The target was an antibiotic biosynthesis monooxygenase from Bacillales, and the binder was a 112-residue nanobody, numbered here sequentially along its chain.

Target sequence: MHIIHAHIHVKEEKRDAFLEEVKPLITGSQAEEGNITYRLYEDTEAPNQFVMLEEWVDQKAIDIHNETEHFKNFGKKAKDYFKQAPEVKVFAVTEQ

Starting design: EVQLVESGGGLVQAGGSLRLSCVASGITLSKRPLAWYRQPPGNERDWVATIIHTWELYADSVKGRFTVSRDNAKNTLYLQMNSLEPEDTATYYCWDDRNKIWGQGTLVTVSS

The two are predicted to dock like this:
């Protein structure tokens, strides 16, 4: 199993647009066969700082996800929303 | 060992173009989040552009003028800079987010 934390910093004035446009990404990712978890969380003490918590069965599932239309479409729109570069952490774990 | 080496900086007149290169060794660039940052004289480093898989992300100050890309065969990240302005004067760095590694930087000077 692979766990991903993608830290996302959204421009204050783009918050509502980001939250609307990220919905197809979330729904599409949750529908992928290799997806275990795909959920967006916000830091309660730091508005507009989010993490996408992702759990995938293996690296192949992640590689497939990165080529999906919902991933690519969000990337085209994300050009307008981010305050800084996303920070991505990946963990390979043994599922018990 | 992971190393990032930038090149292509120099002196250019306003309105001109430059292409920066960042050659990586010790990693394969095709699957990594990679970014360009710049540090104007006397200031902190500012984000310029990021490439993540098929995503190309830009700071507002460079959108429409700069293009980030990579050549997987050469293991090289590029920044094409067009319509340069004096405000673009900075040392430009490439950044590997996974390994938290900076390149050495390449100086770009834009004169009026």
């Amino acid at each position: 199993m692979h766990i991903i934390h993608a830290h996302i910093h959204v421009k204050e004035e783009k918050r509502d647009a980001f939250l609307e446009e990220v919905k197809p990404l979330i729904t599409g990712s949750q529908a992928e066969e290799g997806n275990i978890t795909y959920r967006l969380y916000e830091d309660t003490e730091a508005p507009n700082q989010f993490v996408m918590l992702e759990e995938w069965v293996d690296q192949k599932a992640i590689d497939i996800h990165n080529e999906t239309e919902h991933f690519k479409n969000f990337g085209k729109k994300a050009k307008d929303y981010f305050k800084q570069a996303p920070e991505v952490k990946v963990f390979a774990v043994t599922e018990q | 060992e992971v190393q990032l080496v930038e090149s292509g900086g120099g002196l250019v007149q306003a309105g001109g173009s430059l292409r920066l290169s960042c050659v990586a060794s010790g990693i394969t660039l095709s699957k990594r989040p990679l970014a360009w940052y710049r540090q104007p004289p006397g200031n902190e480093r500012d984000w310029v552009a990021t490439i993540i898989h098929t995503w190309e992300l830009y700071a507002d100050s460079v959108k429409g003028r700069f293009t980030v890309s990579r050549d997987n065969a050469k293991n090289t990240l590029y920044l094409q800079m067009n319509s340069l302005e004096p405000e673009d004067t900075a040392t430009y760095y490439c950044w590997d987010d996974r390994n938290k590694i900076w390149g050495q930087g390449t100086l770009v000077t834009v004169s009026s």

The starting design had no reliable placement on the target. All structures and binding outcomes here were computer predictions, not measurements.

## Design 1: D97S

D97S replaced an acidic residue in the binder's CDR3, which had no assignable contacts. The substitution did not move predicted binding appreciably and was dropped. The nanobody still lacked a dependable pose, so little could be learned about this position.

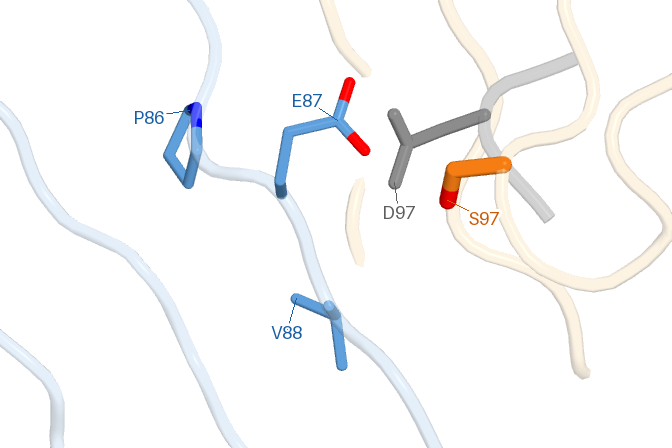
D97S near target P86, E87 and V88, with the old side chain gray, the new one orange and target residues blue, as in all close-ups. Dashes in these pictures mark polar contacts in a single prediction; a bond that most other predictions lack is treated as absent in the text.

## Design 2: P33W, T54W, L57Q

The starting design received P33W in CDR1, plus T54W and L57Q in CDR2, none at a position with known contacts. Together they made it bind worse in the prediction and were discarded. With neither design reliably placed, contacts offered no explanation.

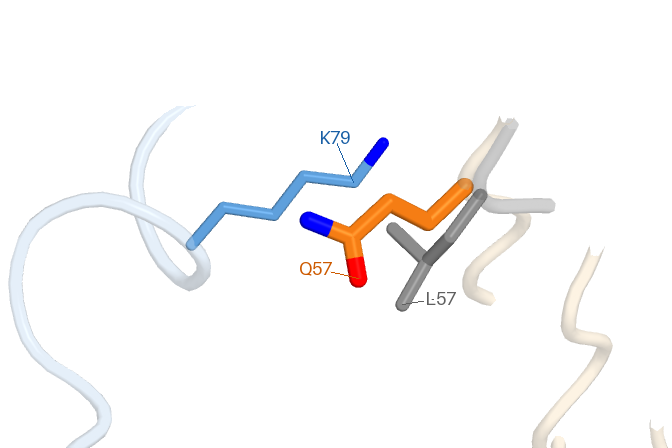
L57Q near target K79, with the old binder laid onto the new pose.

## Design 3: I52Y

I52Y put an aromatic ring in CDR2, where isoleucine had no established partner. The expected effect on affinity was strongly beneficial, and this became the best design so far.

A defined pose emerged, with Y52 against the target's helical F71 and strand residue V88. The longer, flat side chain probably bridged these hydrophobic residues and anchored the loop.

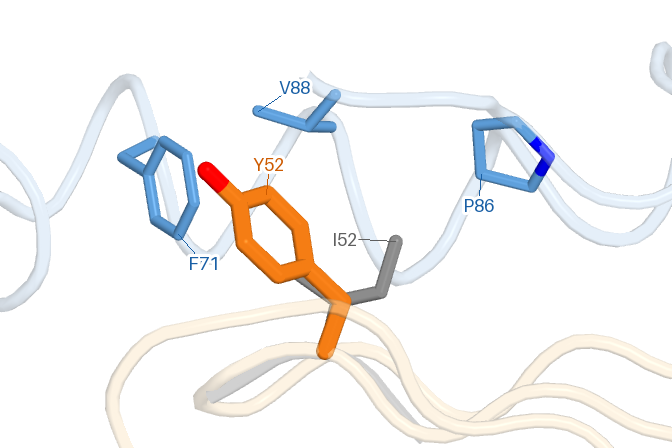
I52Y with target F71, P86 and V88.

## Design 4: E56L, R98K, N99S

E56L in CDR2 joined R98K and N99S in CDR3. Binder E56 had grazed target K79, R98 had grazed target V90, and N99 had no lasting partner. The computed verdict was greatly reduced binding, and the set was dropped.

The pose became uncertain. Such faint original contacts did not explain the loss, and no single substitution could be blamed.

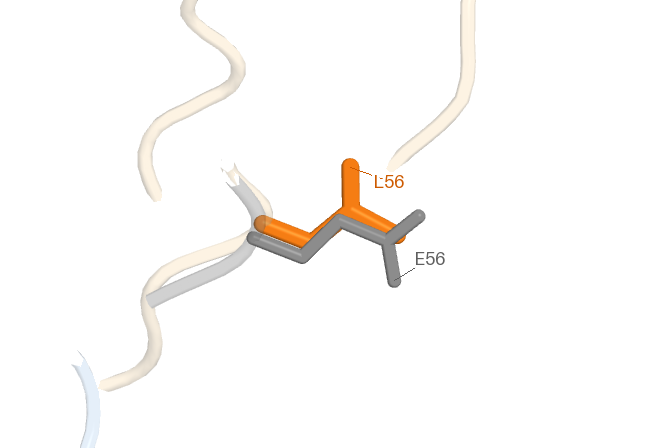
E56L, with no target residue near enough to be drawn.

## Design 5: E56Q, L57K

E56Q and L57K changed adjacent CDR2 residues. E56 had only brushed target K79, whereas L57 had nestled against target A78, K79, F82 and P86. The pair severely impaired predicted binding and was not kept.

No reliable pose remained. Lysine may have been a poor fit for this largely nonpolar patch, especially beside the positive K79, though E56Q could also have contributed.

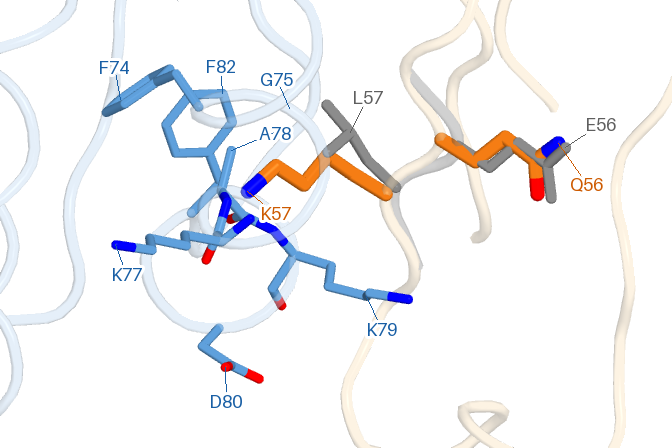
L57K and E56Q laid onto the earlier design's pose, with target F74, G75, K77, A78, K79, D80 and F82.

## Design 6: Y52I, L57K

Y52I restored the original isoleucine, and L57K accompanied it. The tyrosine had touched target F71 and V88, and the leucine the A78, K79, F82 and P86 patch. These substitutions made the nanobody bind far worse in the model, so both were discarded.

The defined placement disappeared. Removing the tyrosine that had established the pose was plausibly enough, so this said little more about lysine at 57.

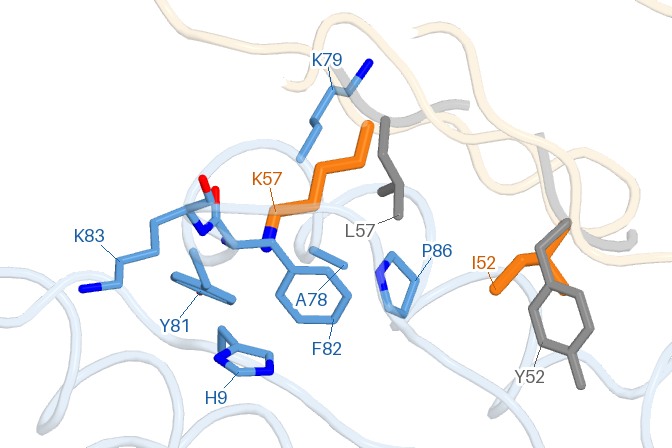
L57K and Y52I laid onto the earlier design's pose, with target H9, A78, K79, Y81, F82, K83 and P86.

## Design 7: D97K

D97K reversed a CDR3 charge. The aspartate had lain against target E87, bringing like charges close. The expected effect on affinity was strongly detrimental, and D97 stayed.

Lysine might have paired with E87, yet the model no longer settled on a pose. Charge alone did not explain this; the long side chain may have fitted poorly against the target strand or altered the loop.

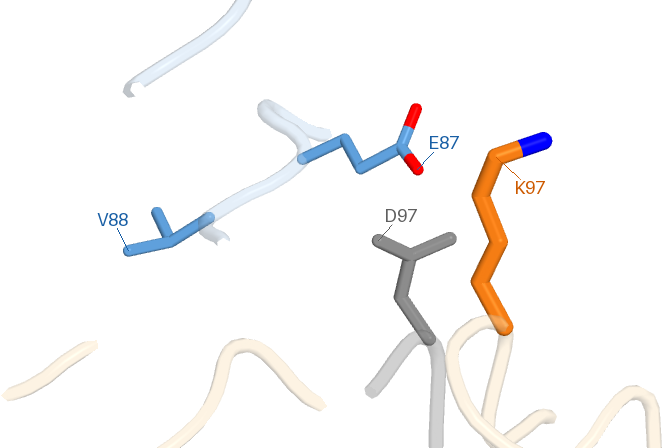
D97K with target E87 and V88.

## Design 8: T50I

T50I changed a CDR2 threonine that had rested on target P86. The verdict was much weaker predicted binding, and threonine was retained.

The complex lost its defined arrangement. Isoleucine could suit a proline surface chemically, so its extra bulk or the missing hydroxyl was the likelier problem.

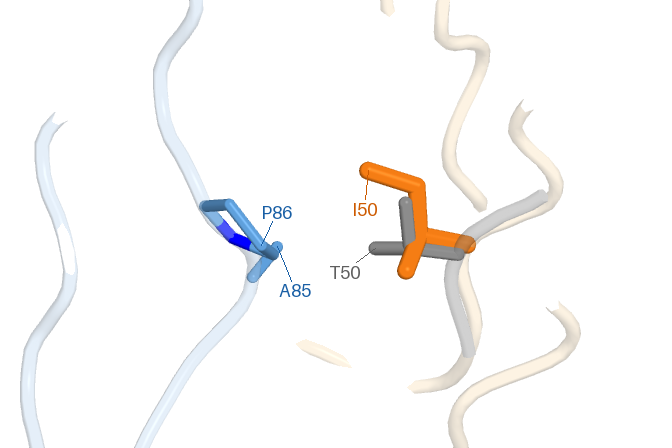
T50I with target A85 and P86.

## Design 9: R98I

R98I replaced the CDR3 arginine that had skimmed target V90. It left predicted binding about the same and was not carried forward.

I98 lightly touched target V88 and V90. Elsewhere, binder K31 gained a salt bridge to target D63, and the close like-charge approach of binder D97 to target E87 disappeared. Neither brought a clear benefit, and position 98 appeared peripheral.

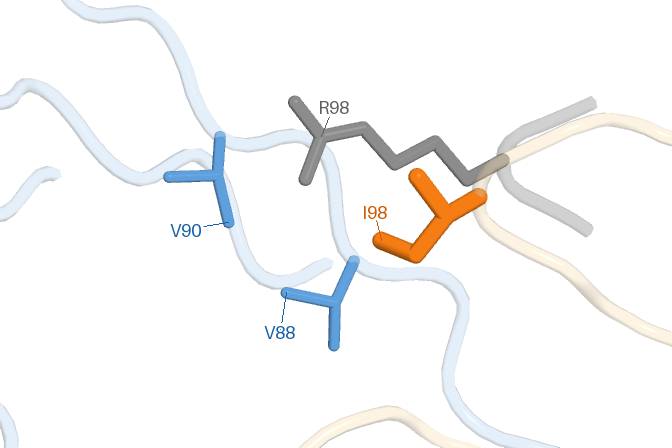
R98I with target V88 and V90.

## Design 10: H53T, L57I

H53T and L57I both altered CDR2. H53 had hydrogen-bonded to target N66 and leaned on N66 and F71, while L57 had covered target A78, K79, F82 and P86. The pair made modelled binding far worse and was dropped.

No dependable pose survived. Threonine may have been too short to reach N66, or isoleucine's branching may have spoiled the fit at 57; the effects were not separated.

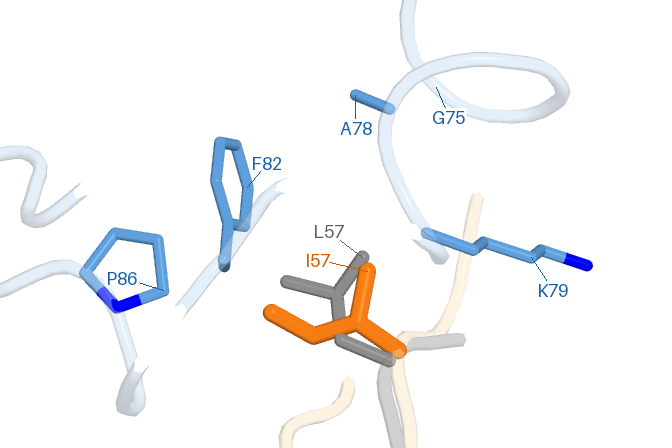
L57I with target G75, A78, K79, F82 and P86.

## Design 11: A35Y, W55Y, D97K

A35Y in CDR1 was combined with W55Y in CDR2 and D97K. A35 had no steady partner, and D97 had adjoined target E87. W55 had lain across target F71, F74, G75 and F82, hydrogen-bonding to the F71 backbone. Expected affinity fell steeply, and none was kept.

The placement was again unreliable. D97K had done this by itself, so neither tyrosine could be judged.

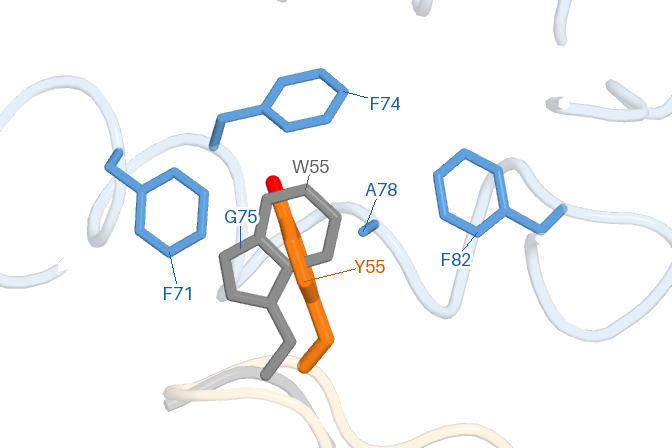
W55Y with target F71, F74, G75, A78 and F82.

## Design 12: Y52F, H53L, W55N

Y52F, H53L and W55N changed CDR2 residues that had all touched target F71. Y52 had also reached V88, H53 had bonded to N66, and W55 had spanned F74, G75 and F82 while bonding to the F71 backbone. The computed verdict was sharply reduced binding, and the set was discarded.

The pose dissolved. Leucine could not reproduce histidine's hydrogen bond, and asparagine lacked tryptophan's broad surface. Either might have mattered, as might the lost tyrosine hydroxyl.

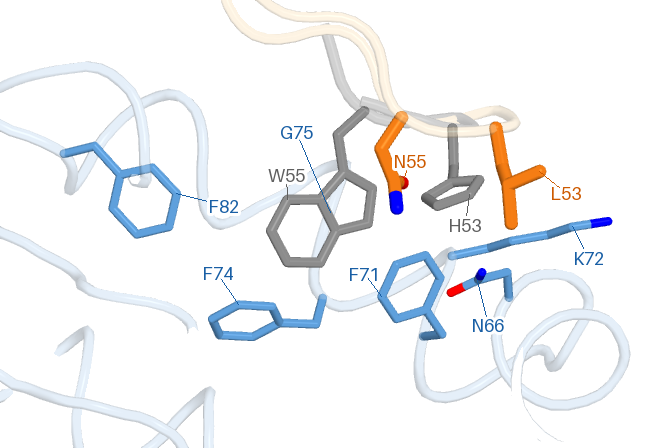
W55N and H53L with target N66, F71, K72, F74, G75 and F82.

## Design 13: P33G, T54Y

P33G and T54Y replaced binder residues that had contacted target V88 and K72, respectively. The pair barely moved predicted binding and was not adopted.

Y54 lay against target E67 and K72 and hydrogen-bonded to E67, while G33 had no steady contact. Binder W55 lost touch with target F82, and D97's like-charge approach to E87 disappeared. Gains and losses may have cancelled.

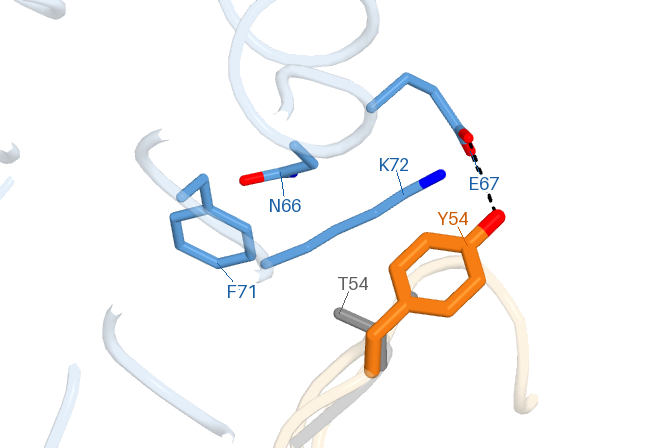
T54Y with target N66, E67, F71 and K72.

## Design 14: K31G, P33L, E56L

K31G and P33L in CDR1 came with E56L. K31 had no stable partner, P33 had rested on target V88, and E56 had grazed target K79. These made the nanobody bind better in the prediction, giving a new best design so far.

L33 reached target P86 as well as V88, G31 remained without steady contact, and L56 still only brushed K79. Binder D97 gained a hydrogen bond to the V88 backbone and lost its close like-charge approach to E87. Leucine's wider hydrophobic coverage at 33 was a plausible cause, but was not isolated. E56L, also present in design 4, was evidently tolerable in this combination.

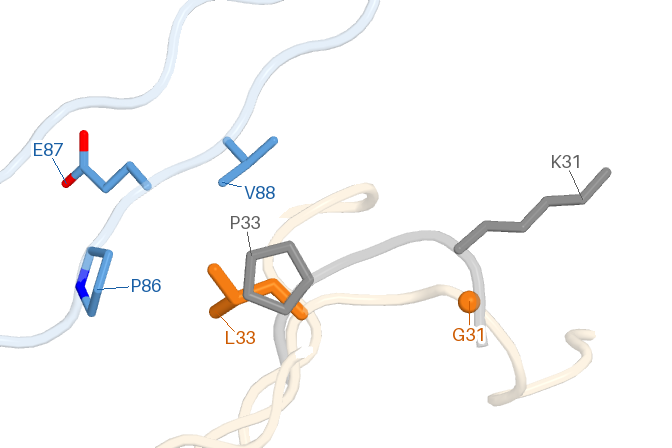
P33L and K31G with target P86, E87 and V88.

## Design 15: T54S, N99D

T54S and N99D were made on that new design. T54 had pressed against target K72, and N99 had no persistent contact. The expected effect on affinity was beneficial, and both were carried forward.

S54 only lightly touched target F71 and K72, and D99 found no steady partner. The contacts did not explain the gain, which could have come from either substitution.

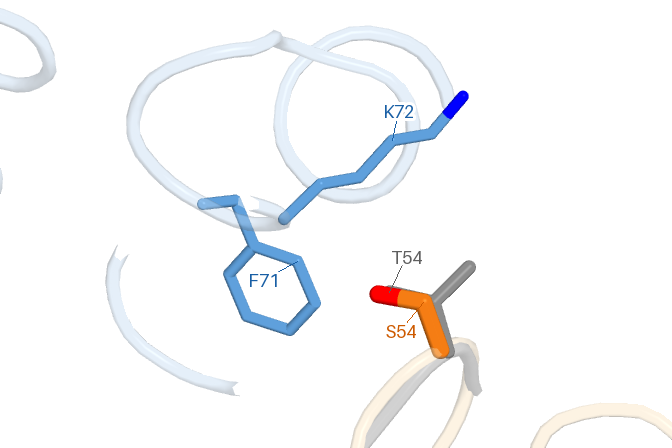
T54S with target F71 and K72.

## Design 16: H53N

H53N replaced the histidine that had hydrogen-bonded to target N66 and contacted N66 and F71. The verdict was reduced predicted binding, so histidine stayed.

N53 still touched both target residues but made no hydrogen bond. Although polar, the shorter asparagine probably lacked the reach or geometry for it.

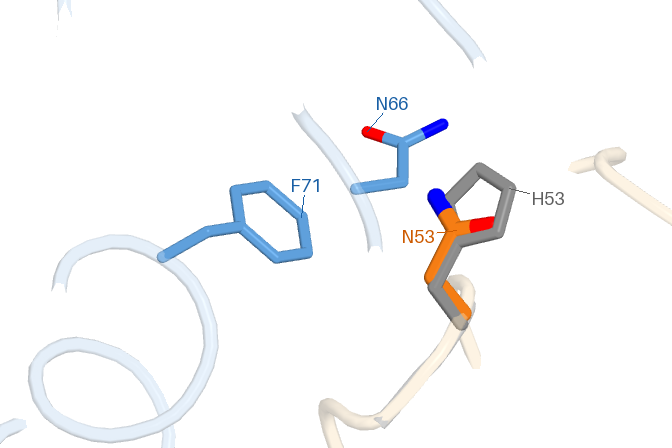
H53N with target N66 and F71.

## Design 17: L57W

L57W enlarged the leucine that had sat against target K79, F82 and P86. It heavily impaired predicted binding and was dropped.

W57 kept those contacts and added target A78 and A85, and binder T50 also reached A85. However, framework W47 lost contact with target K83, and binder K63 lost its salt bridge to target D80. The bulky ring probably shifted the nanobody, trading framework contacts for local ones.

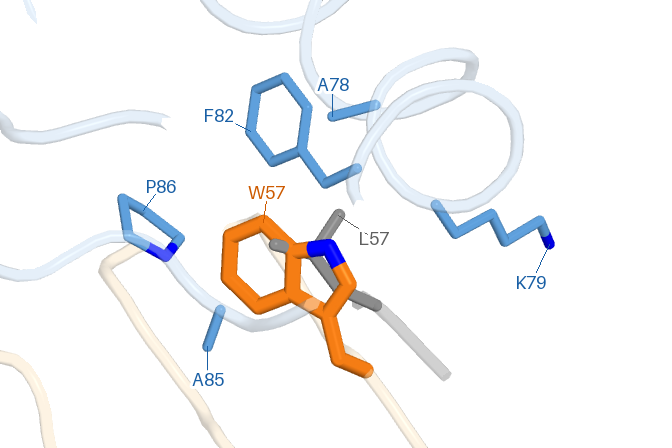
L57W with target A78, K79, F82, A85 and P86.

## What the predictions favored

The best design overall was design 15, carrying K31G, P33L, I52Y, T54S, E56L and N99D. Its predicted binding was far better than at the start, with moderate confidence in the interface.

Final design: EVQLVESGGGLVQAGGSLRLSCVASGITLSGRLLAWYRQPPGNERDWVATIYHSWLLYADSVKGRFTVSRDNAKNTLYLQMNSLEPEDTATYYCWDDRDKIWGQGTLVTVSS

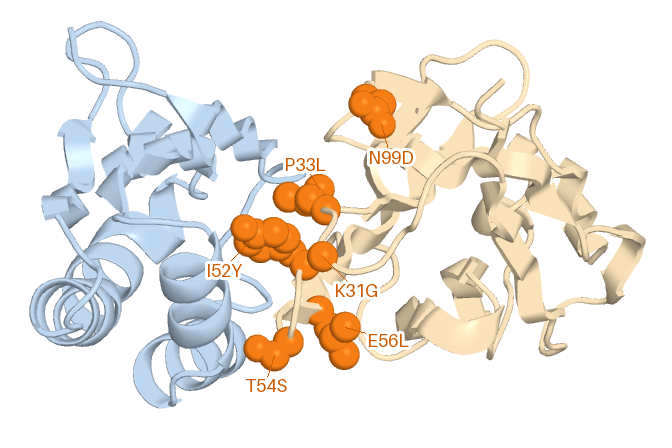
The whole final complex, with the target pale blue, the binder pale orange and side chains differing from the start as orange spheres.

The predictions favored a hydrophobic CDR2 surface spanning the target's helix around F71 and the loop and strand through V88. The clearest gain came from tyrosine at binder position 52, bridging F71 and V88. Histidine at 53 supplied a hydrogen bond to N66. Tryptophan at 55 covered F71, F74 and G75 and bonded to the F71 backbone, though it was never changed alone. Leucine at 57 fitted K79, F82 and P86, and threonine was preferred to isoleucine at 50.

Around this core, binder L33 covered target P86 and V88, and D97 bonded to the V88 backbone. The framework added W47 against target K83, Q84 and A85, with salt bridges from binder D60 to target K11 and binder K63 to target D80.

The predictions argued against extra bulk at 50 or 57, losing the hydrogen bond at 53, and lysine at 97 despite the nearby acidic E87. Positions 54 and 98 appeared more forgiving. Side chains that preserved the overall fit were favored over those that simply touched more of the target.